The target is an Rrf2 family transcriptional regulator from a Planctomycetaceae bacterium. The site is a mostly helical surface on which aromatic and aliphatic side chains lie among polar and charged ones.

Target sequence: MKPLHISQTAWYALQATLQLAVVYPTPHIPCGRFAEAGQMPERFLLQILRTLVARGILRSIRGSDGGYALAKPPAEISLLDIMEAIEGPITSHYRCVSWQNDVPQLLLWETCEEIVDHARQQLAKVKLSQFVGFTDVPGAHRMPNDLRTPI

The starting design, a minibinder of 91 residues: GEFEELNITLSQENVDELEQELLENGDDMSDSELQEFFIEFLKSKGVDEEIDEDFFESMKRKFAEEFGIEEEDALGDVYFGLFLYLRRNAR

Computed backbone of the complex, before any changes:
């Protein structure tokens, strides 16, 4: 069983949106050079950006000085918003079974849903604004393991 | 949305494979090669009646009208929308 799964598409969507948060509200064309194997294909990046526009996270701006910008302030956009725009609603994948005479199974399902809901709440609390305004990595020598290793 | 009438479920492993192919080879394919790749990929996974050339032509027309672009410029929206649909419905 894999730990919490974030698809490559969702990871790149987070990265591209972060670039736009840094320059908000100025239109910008994100760079795909955050891929470890080199540059992400331009076609793939453009489709991520168009998807995020369709989901109301980004807006597109026409013209030679155009590009993309966050549709609202970085403080109003969460990691959850971006991940669910790509992955769809985050769920436990465990289906509720019949509630008749199944109290232990219902309790197990409810417990798993509570864990998933806690993870969703944590993602919803993390706003893009938390990552902007820095010129260095804050507390890099004390950074939690989850920030040093991609999920 | 546009793909809700489809009843296609791939395994998570197959969707991850598709994602990797798009990431590794997407810029090396023309639009027609990309469309053919999608059709053949799905065919290799047992999905060959619902996603064919006629499907792509119909969707390109719909997306071109929606976005106000030429049909020949809509392929990106069609294949990526289909990819995300498959991802969201994977099991």
């Amino acid at each position: 069983m894999k730990p919490l799964h974030i698809s490559q598409t969702a990871w790149y969507a987070l990265q591209a949106t972060l670039q736009l948060a840094v320059v908000y509200p100025t239109p910008h064309i994100p760079c795909g050079r955050f891929a470890e194997a080199g540059q992400m294909p331009e076609r793939f990046l453009l489709q991520i950006l168009r998807t995020l526009v369709a989901r109301g996270i980004l807006r597109s701006i026409r013209g030679s000085d155009g590009g993309y910008a966050l549709a609202k302030p970085p403080a109003e956009i969460s990691l959850l918003d971006i991940m669910e725009a790509i992955e769809g609603p985050i769920t436990s994948h465990y289906r509720c079974v019949s509630w008749q005479n199944d109290v232990p199974q219902l309790l197990l399902w409810e417990t798993c849903e509570e864990i998933v809901d806690h993870a969703r709440q944590q993602l919803a609390k993390v706003k893009l604004s938390q990552f902007v305004g820095f010129t260095d990595v804050p507390g890099a020598h004390r950074m939690p393991n989850d920030l040093r290793t991609p999920i | 949305g546009e793909f809700e009438e489809l009843n296609i479920t791939l395994s998570q492993e197959n969707v991850d494979e598709l994602e990797q192919e798009l990431l590794e080879n997407g810029d090396d394919m023309s639009d027609s090669e990309l469309q053919e790749f999608f059709i053949e990929f799905l065919k290799s996974k047992g999905v060959d009646e619902e996603i064919d050339e006629d499907f792509f032509e119909s969707m390109k027309r719909k997306f071109a009208e929606e976005f106000g672009i030429e049909e020949e410029d809509a392929l990106g929206d069609v294949y990526f929308g289909l990819f995300l649909y498959l991802r969201r419905n994977a099991r």

Every structure and outcome described here is computed, and none has been measured.

The binder meets the site mainly through helices 1 and 4. Helix 1 lies against target Gln8, Thr9, Tyr12 and the stretch from Pro41 to Phe44. Helix 4 covers target Phe44, Gln47 and Ile48 and reaches Arg50 and the backbone around Ile86. Each candidate carries one or more binder mutations and is compared with the baseline, the best design so far.

Candidate 1 is p.Asp27Ser + p.Leu34Trp. Asp27, in helix 1, rests against target Pro41 and hydrogen-bonds to the backbone of Glu42 and Arg43, while Leu34, in helix 2, lies against target Arg43. The pair is expected to hurt. Ser27 only grazes Pro41, Trp34 hardly reaches Arg43, and binder Gly26 and Tyr79 also lose their contacts with that arginine. Serine may be too short to reach the target backbone, and tryptophan may fit poorly, but their effects cannot be separated.

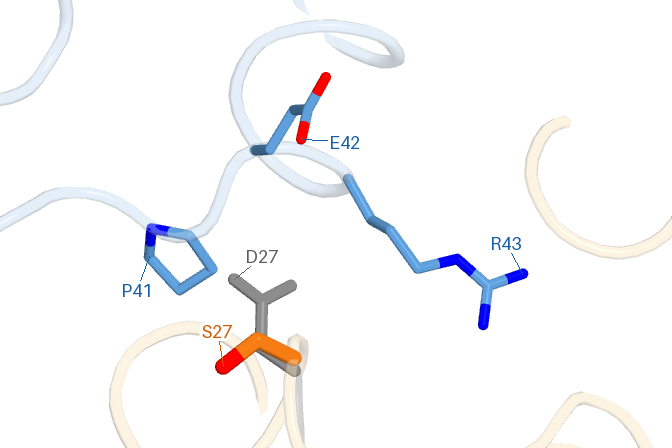
Position 27 in p.Asp27Ser, with the old side chain in gray, the new one in orange, and target Pro41, Glu42 and Arg43 in blue. Dashes in these pictures mark polar contacts in a single prediction; the text goes by what most predictions agree on, which may be fewer bonds.

Candidate 2 carries p.Glu19Asn in helix 1. Glu19 sits against target Gln8 and hydrogen-bonds to both the backbone and the side chain of Thr9. The predicted effect is strongly negative. The binder can no longer be placed reliably on the target, so no new contacts can be described. Asparagine is shorter and uncharged, and it probably cannot maintain the bonds to Thr9.

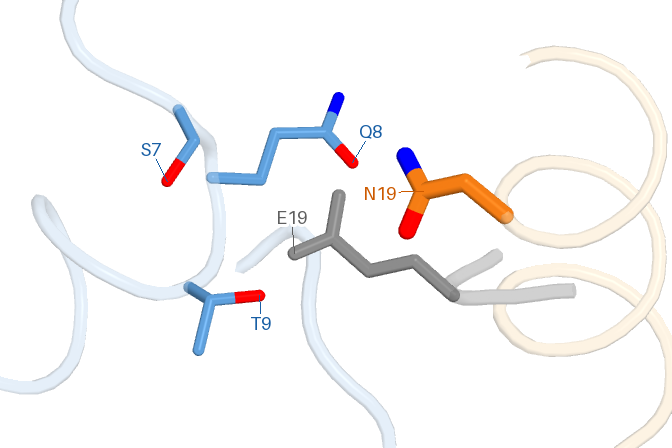
The p.Glu19Asn mutation beside target Ser7, Gln8 and Thr9.

Candidate 3, p.Glu19Ser, puts a small hydroxyl side chain in place of the same glutamate that contacts target Gln8 and Thr9. It is predicted to be severely damaging. Again no dependable binding arrangement emerges. Taken with the asparagine result, this suggests that polarity alone is insufficient and that the reach or charge of glutamate matters. A carboxylate is generally well suited to the exposed backbone amides near the start of a helix.

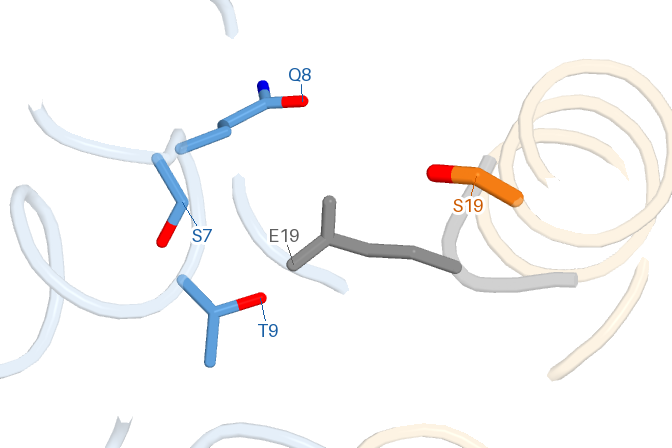
Target Ser7, Gln8 and Thr9 around p.Glu19Ser.

Candidate 4 introduces p.Phe80Tyr in helix 4, where the phenyl ring nestles against target Phe44, Gln47 and Ile48. The predicted effect is negative. Tyr80 keeps Phe44 and Gln47 but exchanges Ile48 for Pro41 and Arg43. Contacts appear elsewhere, including binder Phe67 with target Arg50, while binder Leu22 leaves target Phe44 and binder Gly26 and Asp27 lose hydrogen bonding to target Arg43 and Glu42, respectively. The added hydroxyl may force the ring out of its nonpolar seat and disturb helix 1.

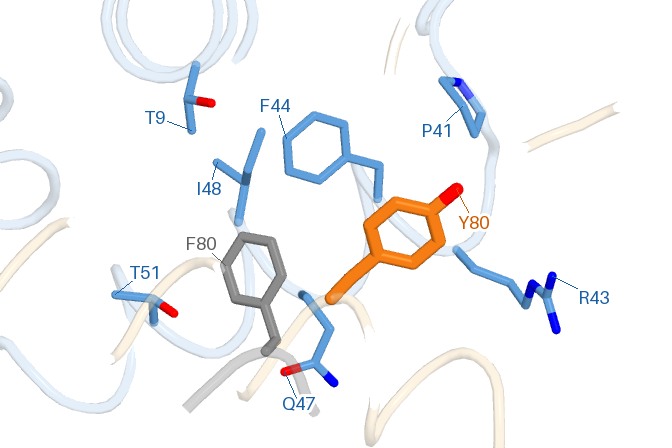
The p.Phe80Tyr mutation among target residues including Pro41, Arg43, Phe44, Gln47 and Ile48.

Candidate 5 is p.Leu23Met + p.Leu84Glu. Leu23, in helix 1, fits against target Gln8, Tyr12 and Phe44, and Leu84, in helix 4, touches target Thr51. The combination is expected to hurt greatly. The modelled complex is too uncertain to yield contacts. A charge at a formerly nonpolar contact could be costly, as could a more flexible chain at position 23, and this candidate does not distinguish the two.

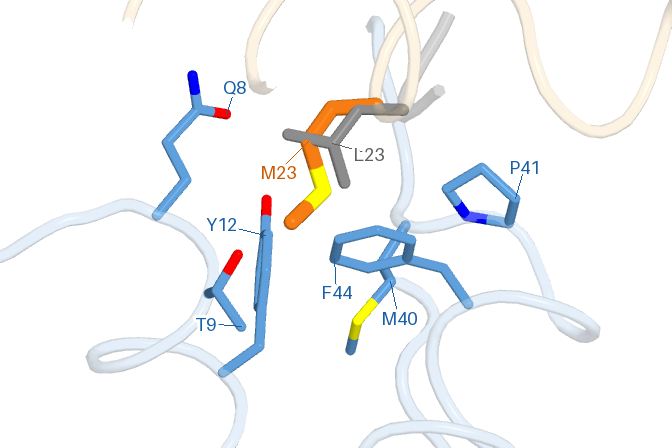
The p.Leu23Met mutation with target Gln8, Thr9, Tyr12, Met40, Pro41 and Phe44.

Candidate 6, p.Asp27Glu, lengthens the acidic side chain that touches target Pro41 and bonds to the backbone of Glu42 and Arg43. The mutation is predicted to be advantageous, and this candidate becomes the baseline. Glu27 retains those backbone hydrogen bonds, although it gives up the Pro41 contact and comes near the like charge of target Glu42. The contacts do not readily explain the gain. One possibility is that the extra methylene allows better hydrogen-bond geometry.

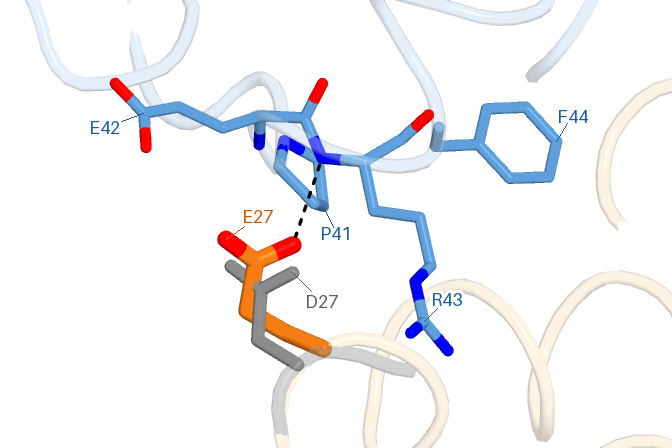
Target Pro41, Glu42, Arg43 and Phe44 beside p.Asp27Glu.

Candidate 7 applies p.Leu23Met alone to the new baseline, replacing the leucine that meets target Gln8, Tyr12 and Phe44. It is expected to hurt. Met23 keeps all these partners and adds target Pro41, so lost contacts are not the explanation. Methionine is more flexible than leucine and may pay a higher price for being held in one conformation.

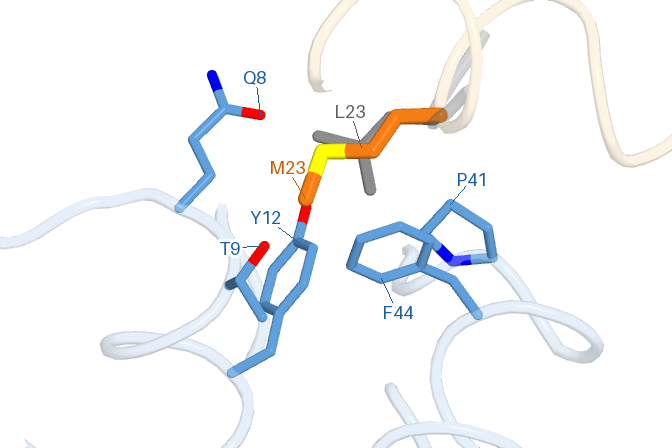
The p.Leu23Met mutation facing target Gln8, Thr9, Tyr12, Pro41 and Phe44.

In candidate 8, p.Phe80Val substitutes a small branched side chain for the ring that contacts target Phe44, Gln47 and Ile48. A large negative effect is predicted. Val80 touches target Arg43, Phe44 and Gln47 but not Ile48, and binder Gly26 and Glu27 lose their hydrogen bonds with Arg43. New contacts, such as a hydrogen bond from binder Asp16 to target His5, do not compensate. Valine is probably too small to fill the space occupied by the ring.

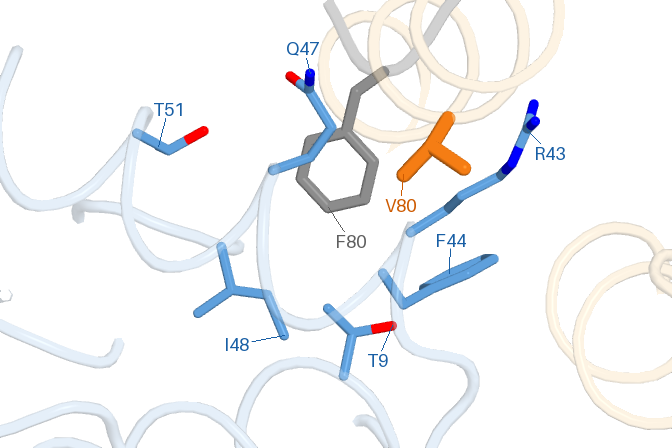
The p.Phe80Val mutation near target Arg43, Phe44, Gln47 and Ile48.

Candidate 9, p.Leu23His, places an imidazole where leucine lies against target Gln8, Tyr12 and Phe44. This is predicted to be highly damaging. His23 retains Gln8 and Tyr12 but loses Phe44, and binder Gln20 no longer hydrogen-bonds to target Gln8. A flat, polar ring seems a poor match for a surface formed largely by aromatic side chains.

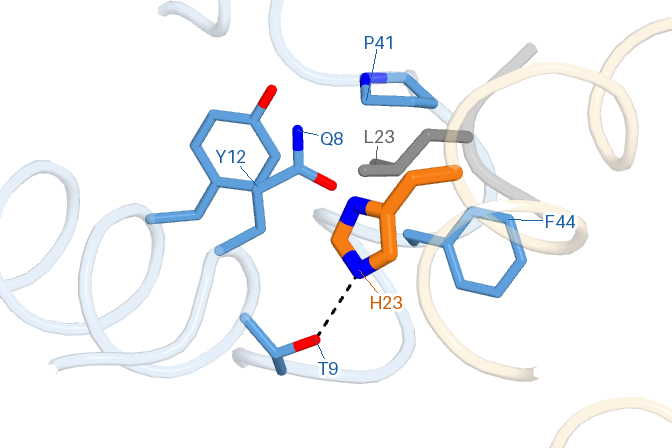
Target Gln8, Thr9, Tyr12, Pro41 and Phe44 around p.Leu23His.

Candidate 10 is p.Leu23Ile + p.Phe83Tyr. Leu23 contacts target Gln8, Tyr12 and Phe44, and Phe83, in helix 4, rests on target Thr9 and Phe44. The pair is expected to help, and both mutations join Glu27 in the baseline. Ile23 keeps the partners of leucine and adds target Pro41, while Tyr83 preserves the ring contacts and adds a hydrogen bond to Thr9. Binder Glu27 now lies against target Arg43 and away from the charge of Glu42, although binder Gln20 loses its bond to target Gln8. The new hydrogen bond and the stiffer, branched isoleucine are both plausible contributors, but neither mutation is tested alone. Reaching Pro41 is unlikely to suffice, since Met23 also does so.

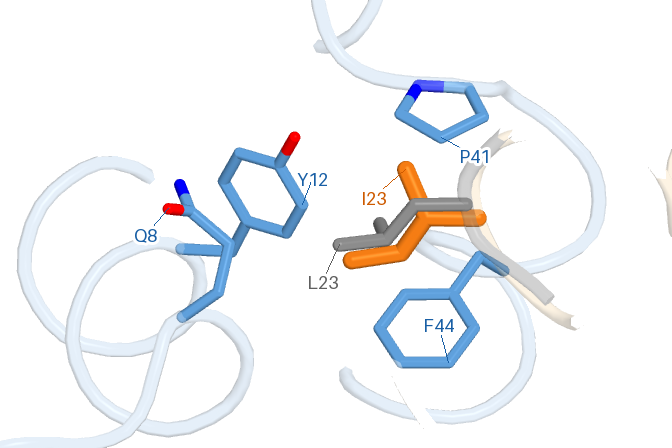
The p.Leu23Ile mutation with target Gln8, Tyr12, Pro41 and Phe44.

Candidate 11 carries p.Phe67Tyr in helix 3, at a residue with no persistent target contact. The mutation is predicted to be tolerated, with no clear gain, and is not carried forward. Tyr67 likewise forms no lasting contact, which probably explains why the hydroxyl makes little difference.

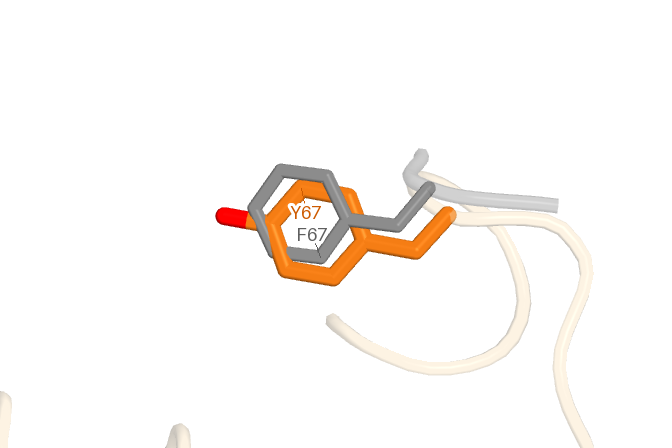
The p.Phe67Tyr mutation, with no target residue near enough to be drawn.

Candidate 12, p.Phe80Ile, puts an aliphatic side chain in place of the ring seated against target Phe44, Gln47 and Ile48. The predicted effect is strongly negative. Ile80 retains only Gln47, and added contacts from binder Tyr79 to target Gln47 and from binder Leu84 to target Thr51 do not offset the loss. Hydrophobicity alone appears insufficient here, and the length and flat shape of the ring probably matter.

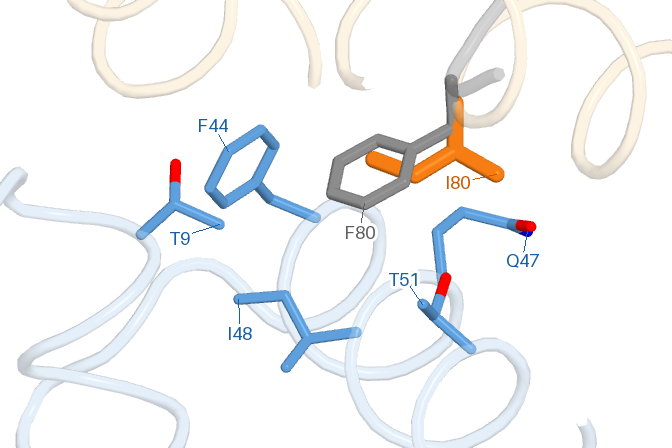
Target Thr9, Phe44, Gln47, Ile48 and Thr51 surrounding p.Phe80Ile.

Candidate 13 is p.Leu22Lys, at a helix 1 residue that leans on target Phe44. It is expected to hurt substantially. Lys22 still touches Phe44, but binder Tyr83 no longer does. Helix 4 also gains contacts, from the Gly76 backbone to target Gln47 and from Phe80 to target Thr9. A charge at the edge of the nonpolar cluster may be costly to shield from water and may unsettle the packing around Phe44.

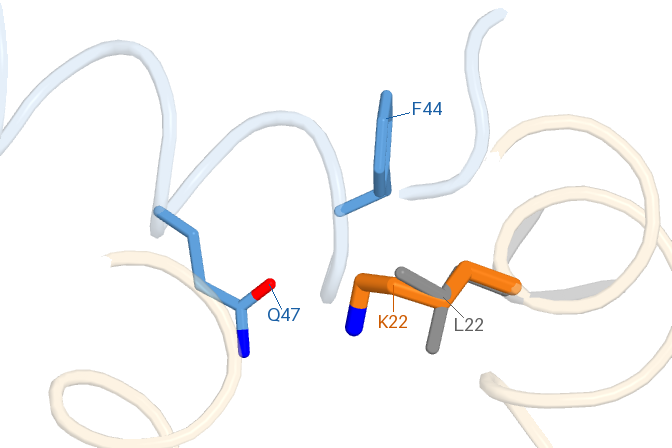
The p.Leu22Lys mutation next to target Phe44 and Gln47.

Candidate 14 combines p.Phe67Tyr + p.Phe80Ile. Phe67 has no stable partner on the target, whereas Phe80 engages target Phe44, Gln47 and Ile48. Together they are predicted to be very damaging. Tyr67 just brushes target Arg50, and Ile80 contacts Phe44 and Gln47 but misses Ile48. Given the results for each single mutation on this baseline, the loss of Phe80 is the likely cause.

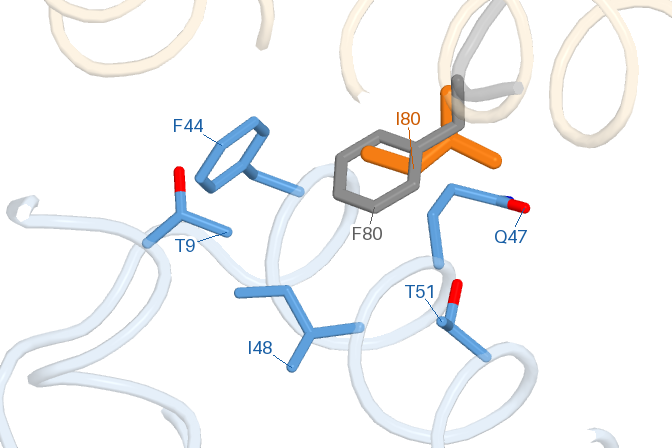
The p.Phe80Ile mutation shown with target Thr9, Phe44, Gln47, Ile48 and Thr51.

Candidate 15, p.Ile69Glu, alters a loop residue that has no consistent contact with the target. The predicted effect is neutral, and the baseline is retained. Glu69 forms a salt bridge with target Arg50, binder Tyr79 meets target Gln47, and binder Arg87 hydrogen-bonds to target His5. These additions bring no evident benefit, perhaps because exposed polar pairs largely replace interactions with water.

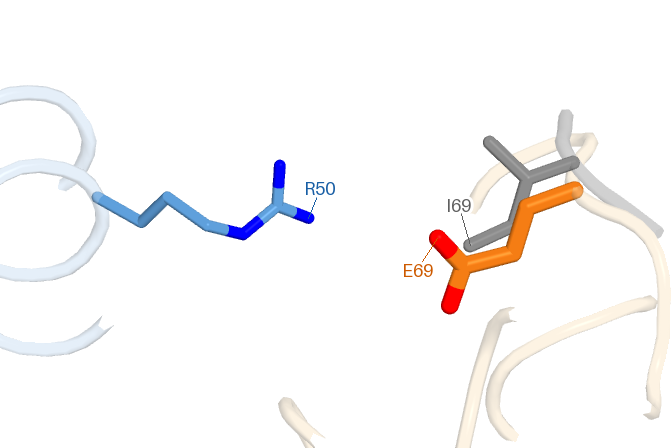
The p.Ile69Glu mutation and target Arg50.

Candidate 16, p.Asp77Asn, removes the charge from a helix 4 residue that forms a salt bridge with target Arg50. It is expected neither to help nor to hurt, and it is not adopted. Asn77 makes only glancing contact with target Gln47 and Arg50, while binder Tyr79 and Leu84 pick up target Gln47 and Thr51, respectively. As in candidate 15, charge pairing with Arg50 seems to contribute little.

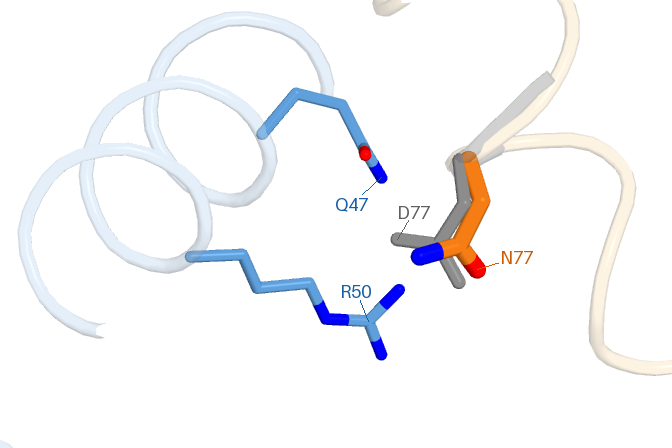
Target Gln47 and Arg50 near p.Asp77Asn.

Candidate 17 introduces p.Asn25Glu in helix 1, where asparagine makes no sustained target contact. The mutation is predicted to be tolerated but offers no advantage, so the baseline stands. Glu25 also stays off the target, presumably leaving its charge in solvent. Binder Tyr79 again contacts target Gln47, a feature of several unrelated candidates that does not accompany any predicted gain.

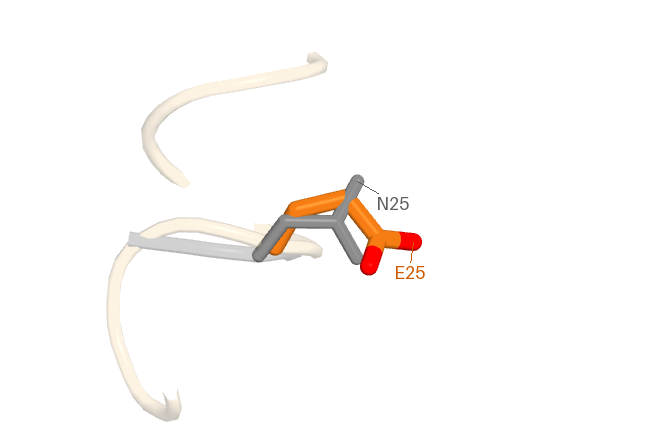
The p.Asn25Glu mutation, with no target residue close enough to appear.

The best design overall is candidate 10, which carries p.Leu23Ile + p.Asp27Glu + p.Phe83Tyr relative to the start. The combined predicted effect is strongly positive, and the interface is modelled with confidence.

Final sequence: GEFEELNITLSQENVDELEQELIENGEDMSDSELQEFFIEFLKSKGVDEEIDEDFFESMKRKFAEEFGIEEEDALGDVYFGLYLYLRRNAR

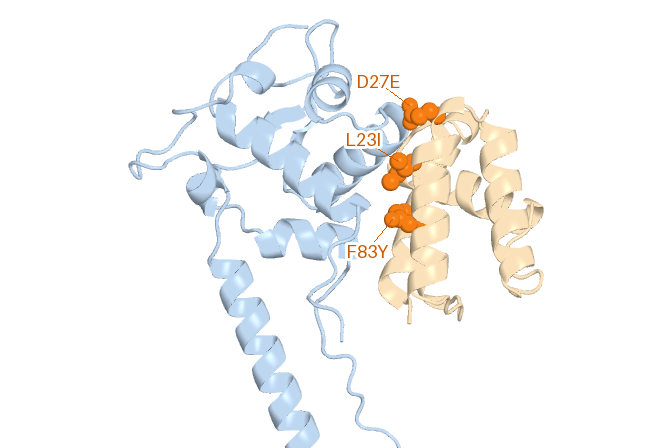
The whole final complex, with the target in pale blue, the binder in pale orange, and the side chains that differ from the start as orange spheres.

The predictions favor a binder that encloses target Phe44 with uncharged, largely nonpolar side chains at positions 22, 23, 80 and 83. Position 80 prefers phenylalanine, the only residue tested there that reaches target Ile48, and position 22 prefers leucine to lysine. Isoleucine at 23 and tyrosine at 83 are favored as a pair, with the tyrosine hydroxyl bonding to target Thr9.

On either side of this cluster, the predictions favor glutamates that reach the target backbone: binder Glu19 at target Gln8 and Thr9, and binder Glu27 at target Glu42 to Phe44. In the final model, target Arg43 is also held by binder Asp31 and the backbones of Gly26 and Met29, and binder Arg88 bonds to the backbone of target Ala85 and Ile86, although no mutation tests these binder residues.

The changes to avoid, according to the predictions, are short neutral residues at binder position 19, lysine at 22, methionine or histidine at 23, and tyrosine, valine or isoleucine at 80. Ser27 with Trp34, and Glu84 with Met23, are disfavored as combinations. Positions 25, 67, 69 and 77 each accept the substitution tested, and adding or removing a salt bridge to target Arg50 makes little difference to predicted binding.